Q: The target is a periplasmic heavy metal sensor from Alteromonadales, or one domain of it: MKKLTGAIIALTFTVAAATQAYATGFGDRIASKLDLTPEQTVQFQEVQSKRKAQMEDGLKIREQIKALASSGDIDGAAILAGQQAEKKVRTMYALKTELTSFLTKEQIGTLAEIRDHMTEKKERLKKFISNK

The starting binder is a nanobody, numbered sequentially rather than by an antibody scheme: QVQLQESGGGSVQAGGSLKLSCAASGRTKDISRMGWFRQAPGQDREFVATIRWGGSTRYADSVKGRFTISRDNAKNTGYLQMNSLKPEDTAVYYCAAYDWFFGPNDNDPDYWGQGTQVTVSS

Here is the predicted structure of the unmutated complex.
Amino acid sequence: MKKLTGAIIALTFTVAAATQAYATGFGDRIASKLDLTPEQTVQFQEVQSKRKAQMEDGLKIREQIKALASSGDIDGAAILAGQQAEKKVRTMYALKTELTSFLTKEQIGTLAEIRDHMTEKKERLKKFISNK
Amino acid sequence: QVQLQESGGGSVQAGGSLKLSCAASGRTKDISRMGWFRQAPGQDREFVATIRWGGSTRYADSVKGRFTISRDNAKNTGYLQMNSLKPEDTAVYYCAAYDWFFGPNDNDPDYWGQGTQVTVSS
């Protein structure tokens, strides 16, 4: 479960950060660092769109689980929650596979470096706050 | 998916040097970091060194200054240069690799080699 939790964070960070950065001028900096071709840019945007749609669907399913539990249908809520968990894992690996299919080894290495630097910044901030 | 094969292990006298190699094959596009661990008899496996895709390194305190990790991204190969070897360095050395997609944790590699024996005699 630690790897799954870490992968969920990394996927959200990678896709969300790239999407947000691209939309706000920070995305131009990430896109420049990856040296995406026009075709790769479209493919990357399609992955981001799929991720967004899946997050929105997940929120809807979360509300359904809550409604079932509130109505006393605990078994129904539990079954749906289990199905959602399986779907999240399968979706995560599908998105990784899609990214790997069109990015070069060098572009993937650059993404890993960007993620590592951002993770280091978050960990330094956590330590700084904890030491106060 | 990713296979790692170590080479370069062997026996050497204290003060000597050895260079380990680790050739990656399979889905090498998935590899972000490479690393080395070691396990002496009766002890837990311990972290030795990691190297990031871009070349940044980290070492265990016990080997700092004596060991150097490097990699050749074009060859999908990692290396561990071990100098000033001590009897305490005797262990099975394992190559490790880390998937680019999963969270960065040097202590939690995704792929392991089979290990190579390093024996340092006094």
């Amino acid at each position: 479960m630690k790897k799954l939790t870490g992968a969920i964070i990394a996927l959200t960070f990678t896709v969300a950060a790239a999407t947000q950065a691209y939309a706000t001028g920070f995305g131009d900096r990430i896109a420049s660092k990856l040296d995406l071709t026009p075709e790769q840019t479209v493919q990357f945007q399609e992955v981001q769109s799929k991720r967004k749609a899946q997050m929105e669907d997940g929120l809807k399913i979360r509300e359904q689980i809550k409604a079932l539990a509130s109505s006393g249908d605990i078994d129904g809520a539990a079954i749906l929650a289990g199905q959602q968990a399986e779907k999240k894992v399968r979706t995560m690996y599908a998105l990784k596979t899609e990214l790997t299919s069109f990015l070069t080894k060098e572009q993937i290495g650059t993404l890993a470096e960007i993620r590592d630097h951002m993770t280091e910044k978050k960990e330094r901030l956590k330590k700084f706050i904890s030491n106060k | 998916q990713v296979q790692l094969q170590e080479s370069g292990g062997g026996s050497v006298q204290a003060g000597g040097s050895l260079k380990l190699s680790c050739a990656a094959s399979g889905r090498t596009k998935d590899i972000s970091r490479m690393g080395w661990f070691r396990q002496a008899p009766g002890q837990d496996r311990e972290f030795v060194a990691t190297i990031r895709w871009g070349g940044s390194t980290r070492y265990a305190d016990s080997v700092k200054g004596r060991f150097t990790i490097s990699r050749d991204n074009a060859k999908n190969t990692g290396y561990l240069q071990m100098n000033s070897l001590k009897p305490e360095d005797t262990a099975v050395y394992y190559c490790a690799a880390y998937d680019w997609f999963f969270g960065p944790n040097d202590n939690d590699p995704d792929y392991w080699g089979q290990g190579t024996q390093v024996t340092v005699s006094s």

Where do they meet?

A: On a mostly helical stretch of the target, from Met92 to Glu120, where hydrophobic Leu99, Ile108 and Leu111 lie among charged residues such as Lys96, Glu113 and Asp116. All structures and changes in binding here are computed, and none is confirmed by measurement. Each variant is compared with the template, the best design so far.

Q: In the binder's CDR1, Lys29 lies against target Thr100, Thr104, Lys105 and Ile108 and hydrogen-bonds to the target's backbone. In CDR3, Trp100 covers target Lys96, Leu99, Ile108 and Leu111, and Phe101 meets Met92 and Lys96. Is the binder predicted weaker or stronger with Lys29Ile, Trp100Phe and Phe101Met?

A: Stronger, and this becomes the template. Ile29 gives up the hydrogen bonds, but it and Phe100 both contact target Thr100 and Ile108, plausibly forming a snug hydrophobic cluster. Met101 keeps the old contacts and adds a backbone hydrogen bond to target Arg115. No single edit can be credited.

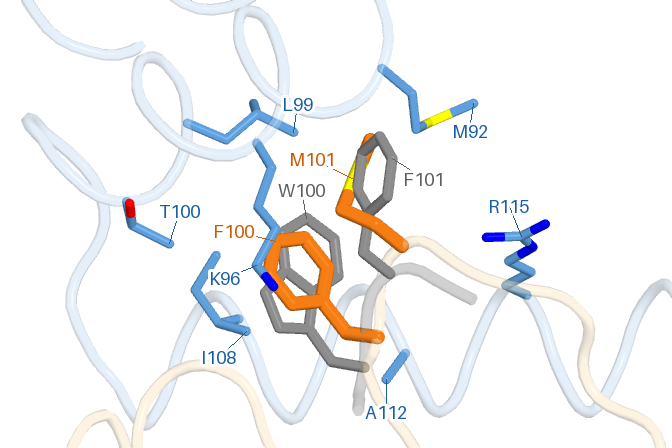
Trp100Phe and Phe101Met near target Met92, Lys96 and Ile108, with old side chains gray, new ones orange and target residues blue. These views use one predicted model apiece and draw its polar contacts as dashes; some don't hold up in repeat predictions, and the text doesn't count them.

Q: Besides that Ile29 and Phe100 cluster, binder Pro104 rests on target Thr119. Do Ile29Pro, Phe100Met and Pro104Gly improve predicted binding, or are they a liability?

A: A large liability. Pro29 keeps only target Thr100, Met100 shifts to Ile108 and Leu111, and Gly104 just grazes Arg115. The thinner cluster is a likely cause.

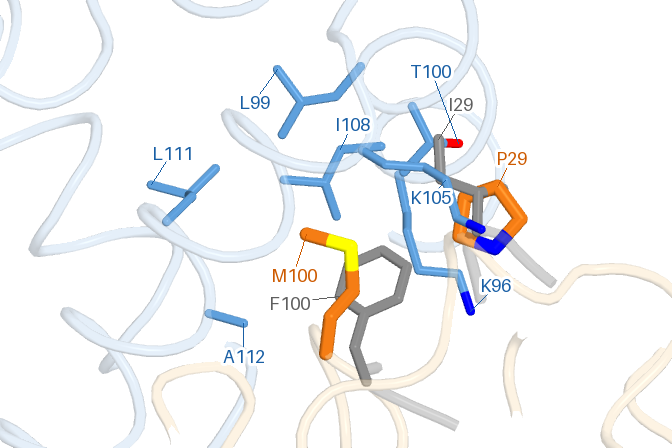
Phe100Met and Ile29Pro near target Thr100, Ile108 and Leu111.

Q: In CDR2, Gly54 makes a backbone hydrogen bond to target Glu113, while Met101 lies on target Met92 and Lys96. What do Gly54Tyr and Met101Ala do to predicted affinity?

A: They lower it sharply, and no reliable pose emerges. Alanine is probably too short to replace methionine's packing, though the tyrosine may also matter.

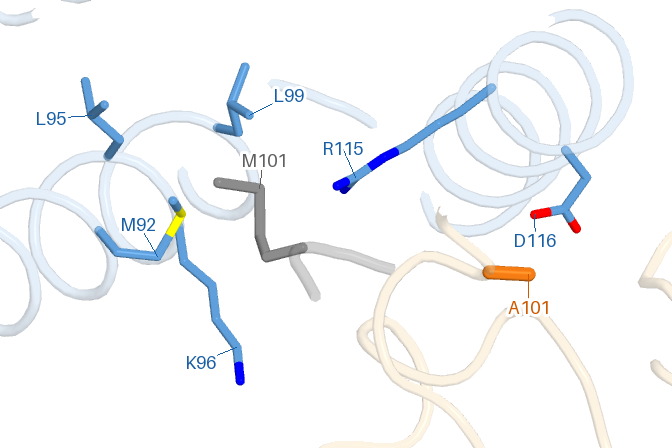
Met101Ala, laid onto the template's pose, near target Met92, Leu95 and Lys96.

Q: Gly54 bonds to target Glu113, and Phe100 covers target Lys96, Leu99, Thr100 and Ile108. Is predicted binding gained or reduced with Gly54Ser and Phe100Leu?

A: Greatly reduced, with the binder's placement uncertain. Leucine is hydrophobic but may not span the patch as a flat ring does; serine's share is unknown.

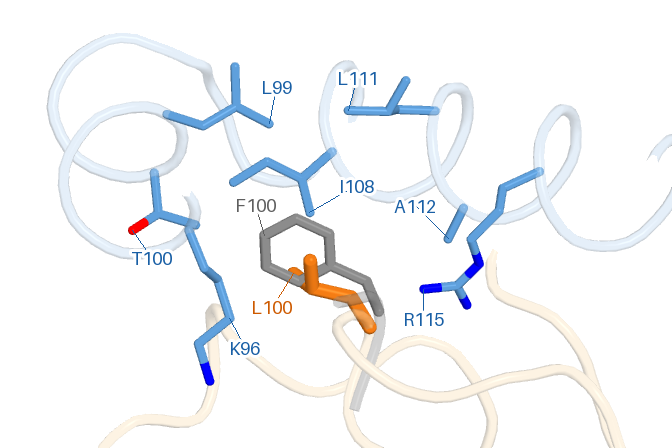
Phe100Leu near target Lys96, Leu99 and Ile108.

Q: Phe100 and Met101 cover the target's surface from Met92 to Ile108. With Phe100Tyr and Met101Glu, is the binder expected to hold more tightly or more loosely?

A: Far more loosely, and it finds no dependable pose. A hydroxyl and a carboxylate are probably costly to bury on these nonpolar surfaces.

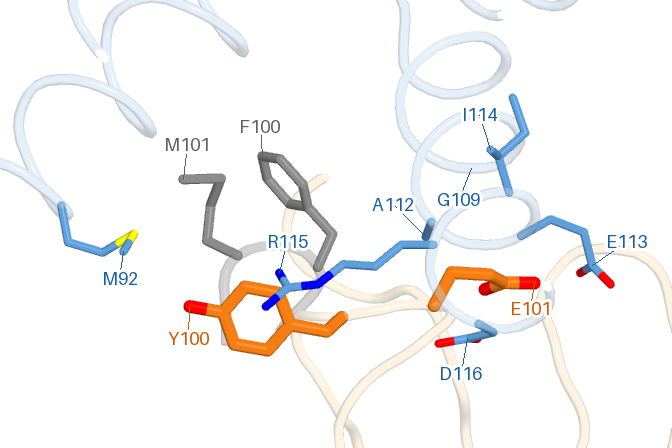
Phe100Tyr and Met101Glu, laid onto the template's pose, near target Met92, Ala112 and Arg115.

Q: Ile29 contacts target Thr100, Lys105 and Ile108, and CDR3's Asp99 forms a salt bridge with target Lys96. Weaker or stronger in the prediction with Ile29Thr and Asp99Asn?

A: Much weaker, with no trustworthy pose. Threonine offers less hydrophobic surface and asparagine has no charge to pair with lysine, so either could be responsible.

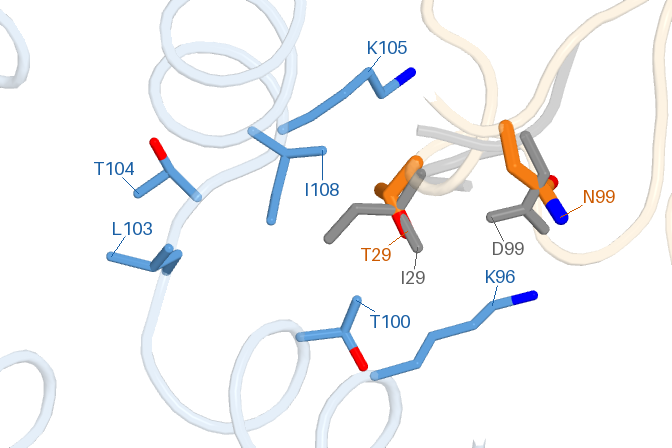
Ile29Thr and Asp99Asn, laid onto the template's pose, near target Lys96, Thr100 and Ile108.

Q: Gly54 meets target Glu113 through its backbone, and Pro104 touches target Thr119. Do Gly54Lys and Pro104Gly help or hurt predicted binding?

A: They help, giving a new template that also retains Ile29, Phe100 and Met101. Lys54 keeps the backbone bond and lies along target Thr110 and Glu113, while Gly104 makes no lasting contact. The added packing and a positive charge near glutamate may explain the gain, although Lys54 forms no salt bridge and neither edit is tested alone.

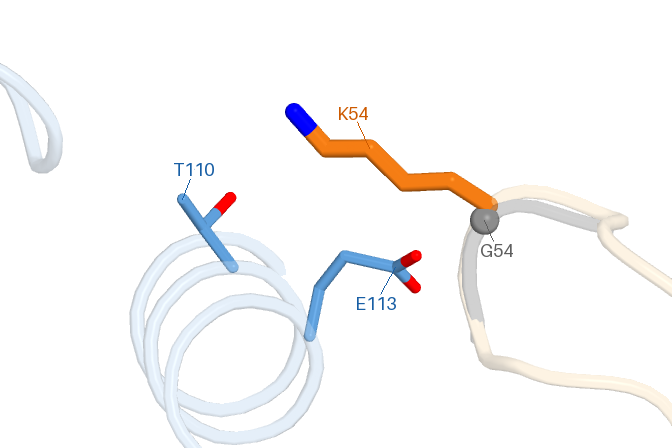
Gly54Lys beside target Thr110 and Glu113.

Q: CDR1's Ser32 only brushes target Ala112 and Asp116, while Phe100 sits on the patch around target Leu99. What do Ser32Glu and Phe100Leu do to modelled affinity?

A: They cut it heavily and leave the pose unresolved. The ring is gone, and glutamate may be repelled by the target's nearby acids.

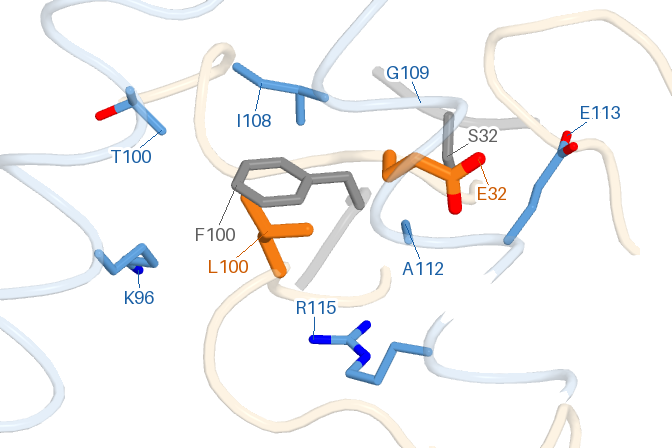
Phe100Leu and Ser32Glu near target Ile108, Ala112 and Glu113.

Q: In CDR1, Asp30 pairs with target Lys96 and Arg33 with target Asp116. CDR3's Phe102 rests on target Met92, Tyr93 and Lys96. Is computed binding gained or reduced with Asp30Ile, Arg33Val and Phe102Tyr?

A: Severely reduced, without a credible pose. Hydrophobic side chains cannot replace the salt bridges, which probably matters, and tyrosine's effect can't be separated.

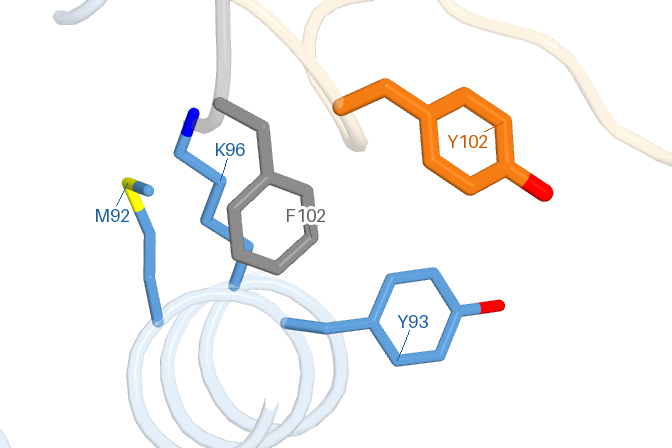
Phe102Tyr near target Met92, Tyr93 and Lys96.

Q: In CDR3, Gly103 hardly reaches target Arg115, and Tyr111 hardly reaches target Lys96. Is a tighter or looser hold predicted with Gly103Asp and Tyr111Arg?

A: Far looser. Neither new residue makes a stable contact. Binder Arg52 trades target Glu113 for Asp116, Trp53 gains hydrogen bonds, and Met101 loses its bond to target Arg115. The loop may be reshaped, but the contacts don't clearly explain so large a drop.

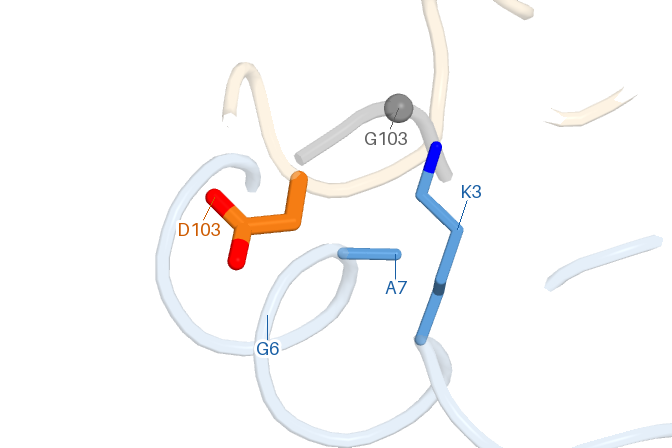
Gly103Asp, with the template laid onto the new pose, near target Lys3, Gly6 and Ala7.

Q: CDR1's Thr28 skims target Lys105, and Arg33 bridges to target Asp116. Is the modelled binding weaker or stronger with Thr28Lys and Arg33Ser?

A: Much weaker, with no settled pose. Serine cannot make the salt bridge, and the new lysine may be repelled by the target's.

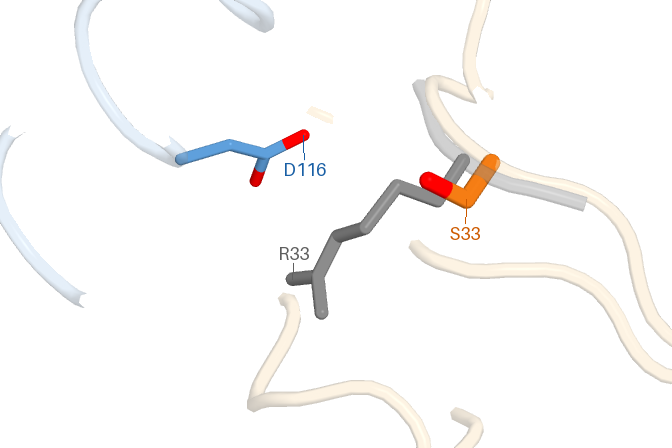
Arg33Ser near target Asp116.

Q: Asp30 pairs with and lies against target Lys96, which Phe100 also touches. Are Asp30Glu and Phe100Val a predicted improvement or a liability?

A: A serious liability. Glu30 keeps the salt bridge but not the packing. Val100 touches target Ile108 and Ala112 and lets go of Lys96, Leu99 and Thr100, suggesting that valine is too small.

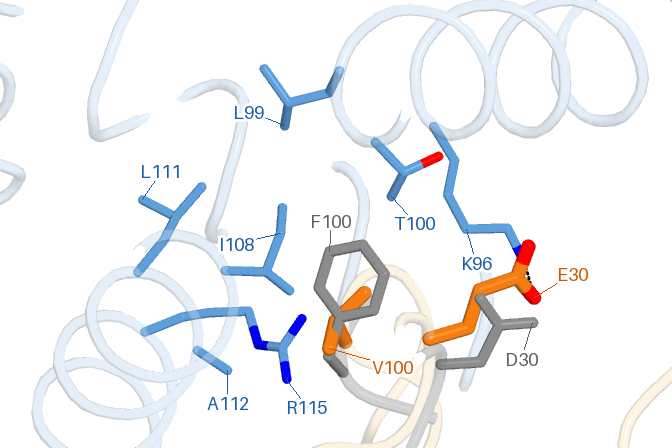
Phe100Val and Asp30Glu near target Lys96, Leu99 and Ile108.

Q: Thr28 is barely in contact with target Lys105, while Ile29 nestles against target Thr100, Lys105 and Ile108. What do Thr28Asp and Ile29Leu do to expected affinity?

A: They lower it steeply. Neither new residue stays in contact, and binder Arg27 loses a hydrogen bond to target Thr100. CDR1 seems to pull away, perhaps because isoleucine's branching matters or because aspartate disturbs the loop.

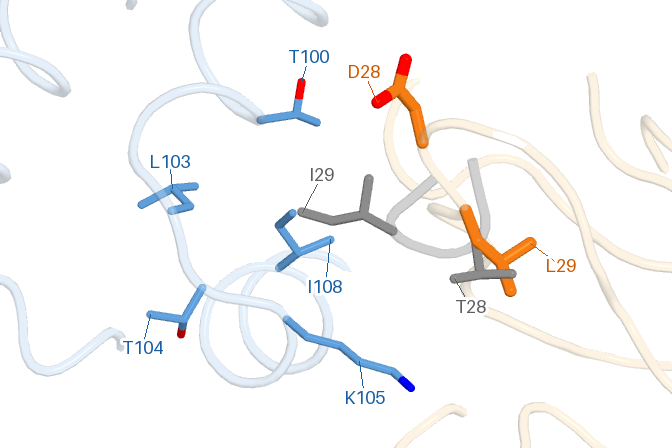
Ile29Leu and Thr28Asp near target Thr100, Lys105 and Ile108.

Q: CDR1's Arg27 hydrogen-bonds to target Thr100, which Phe100's ring also touches. Is predicted binding gained or reduced with Arg27Ser and Phe100Gly?

A: Greatly reduced, and the pose is uncertain. Glycine would leave the hydrophobic patch uncovered, and serine may be too short for the hydrogen bond.

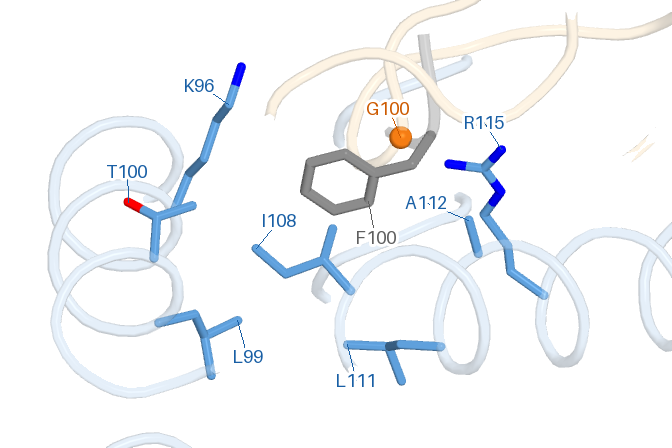
Phe100Gly near target Leu99, Thr100 and Ile108.

Q: Arg27, Ile29 and Phe100 all converge on target Thr100. Is the binder predicted to hold more tightly or more loosely with Arg27Thr, Ile29Trp and Phe100Leu?

A: Far more loosely. Thr27 loses contact, Trp29 retains only target Thr100, and Leu100 slides to target Leu111 and Ala112. Neither of those two now covers target Ile108, so bulk at one position apparently doesn't make up for a smaller residue at the other.

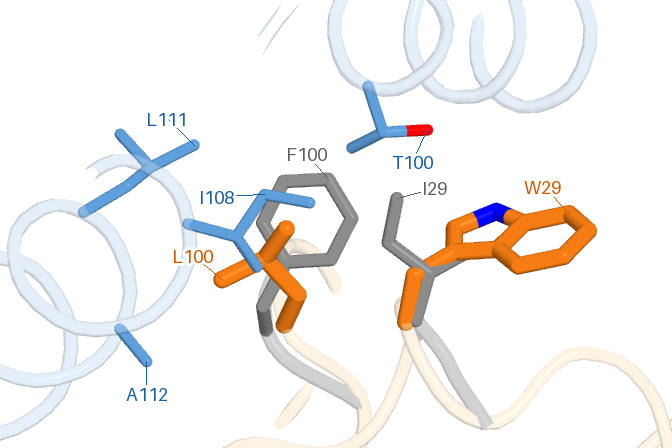
Phe100Leu and Ile29Trp, with the template laid onto the new pose, near target Thr100, Ile108 and Leu111.

Q: Ser32 lightly touches target Ala112 and Asp116, and Phe102 lies on target Met92, Tyr93 and Lys96. Weaker or stronger, by prediction, with Ser32Glu and Phe102Gln?

A: Much weaker. Glu32 meets target Ala112 but sits near the like-charged Glu113, and binder Arg33 loses its bridge to target Asp116. Gln102 makes just a backbone hydrogen bond to target Arg115. Repulsion and lost aromatic packing probably both contribute.

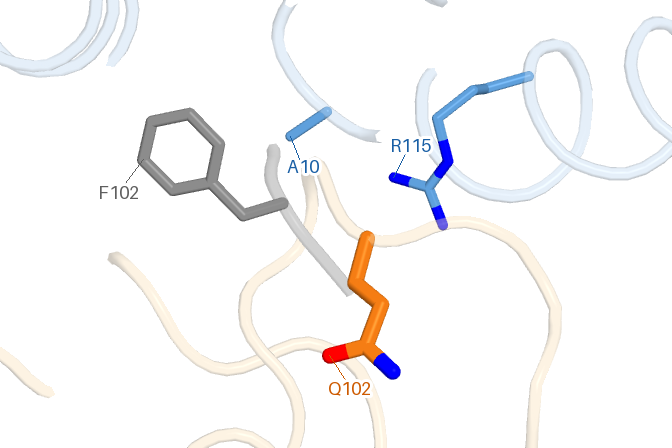
Phe102Gln, with the template laid onto the new pose, near target Ala10 and Arg115.

Q: Asp30 and Arg33 form salt bridges with target Lys96 and Asp116, respectively. Do Asp30Ala and Arg33Lys improve computed binding, or are they a liability?

A: A liability, though a more moderate one. Ala30 scarcely reaches target Lys96, and Lys33 touches target Asp116 without bridging to it. The lost ion pairs are the likely cost.

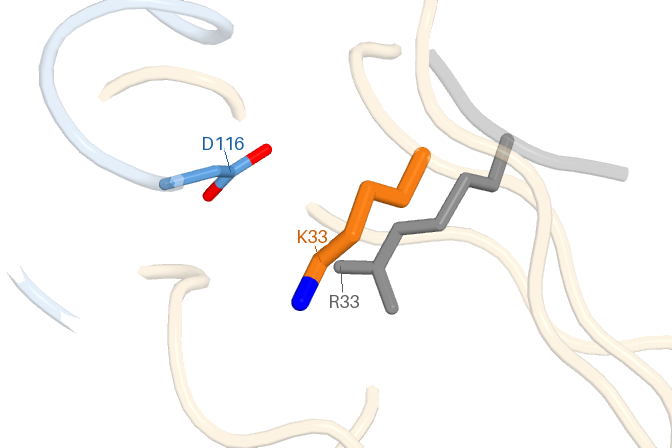
Arg33Lys beside target Asp116.

Q: Which design is best overall?

A: The template carrying Lys29Ile, Gly54Lys, Trp100Phe, Phe101Met and Pro104Gly: QVQLQESGGGSVQAGGSLKLSCAASGRTIDISRMGWFRQAPGQDREFVATIRWKGSTRYADSVKGRFTISRDNAKNTGYLQMNSLKPEDTAVYYCAAYDFMFGGNDNDPDYWGQGTQVTVSS

It is predicted to bind far better than the starting nanobody, with moderate confidence in its interface.

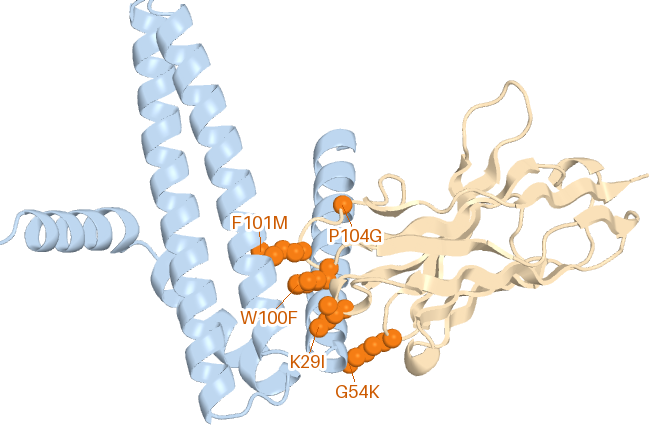
The final complex, with the target pale blue, the binder pale orange and side chains that differ from the start as orange spheres.

Q: What does this target want from a binder?

A: The predictions favor a closely fitted hydrophobic center: Ile29 and Phe100 on target Thr100 and Ile108, with Met101 and Phe102 reaching target Met92 and Lys96. Around it they favor complementary charges, with Asp30 and Asp99 facing target Lys96, Arg33 facing Asp116, and Arg52 and Lys54 beside Glu113. Binder Arg27, Trp53 and framework Asn76 add contacts around target Thr100 and Lys105.

They disfavor smaller or more polar residues in the center, other shapes at binder position 29, an acid at binder position 32, and broken salt bridges. Because every variant combines edits, these preferences remain inferences about the individual positions.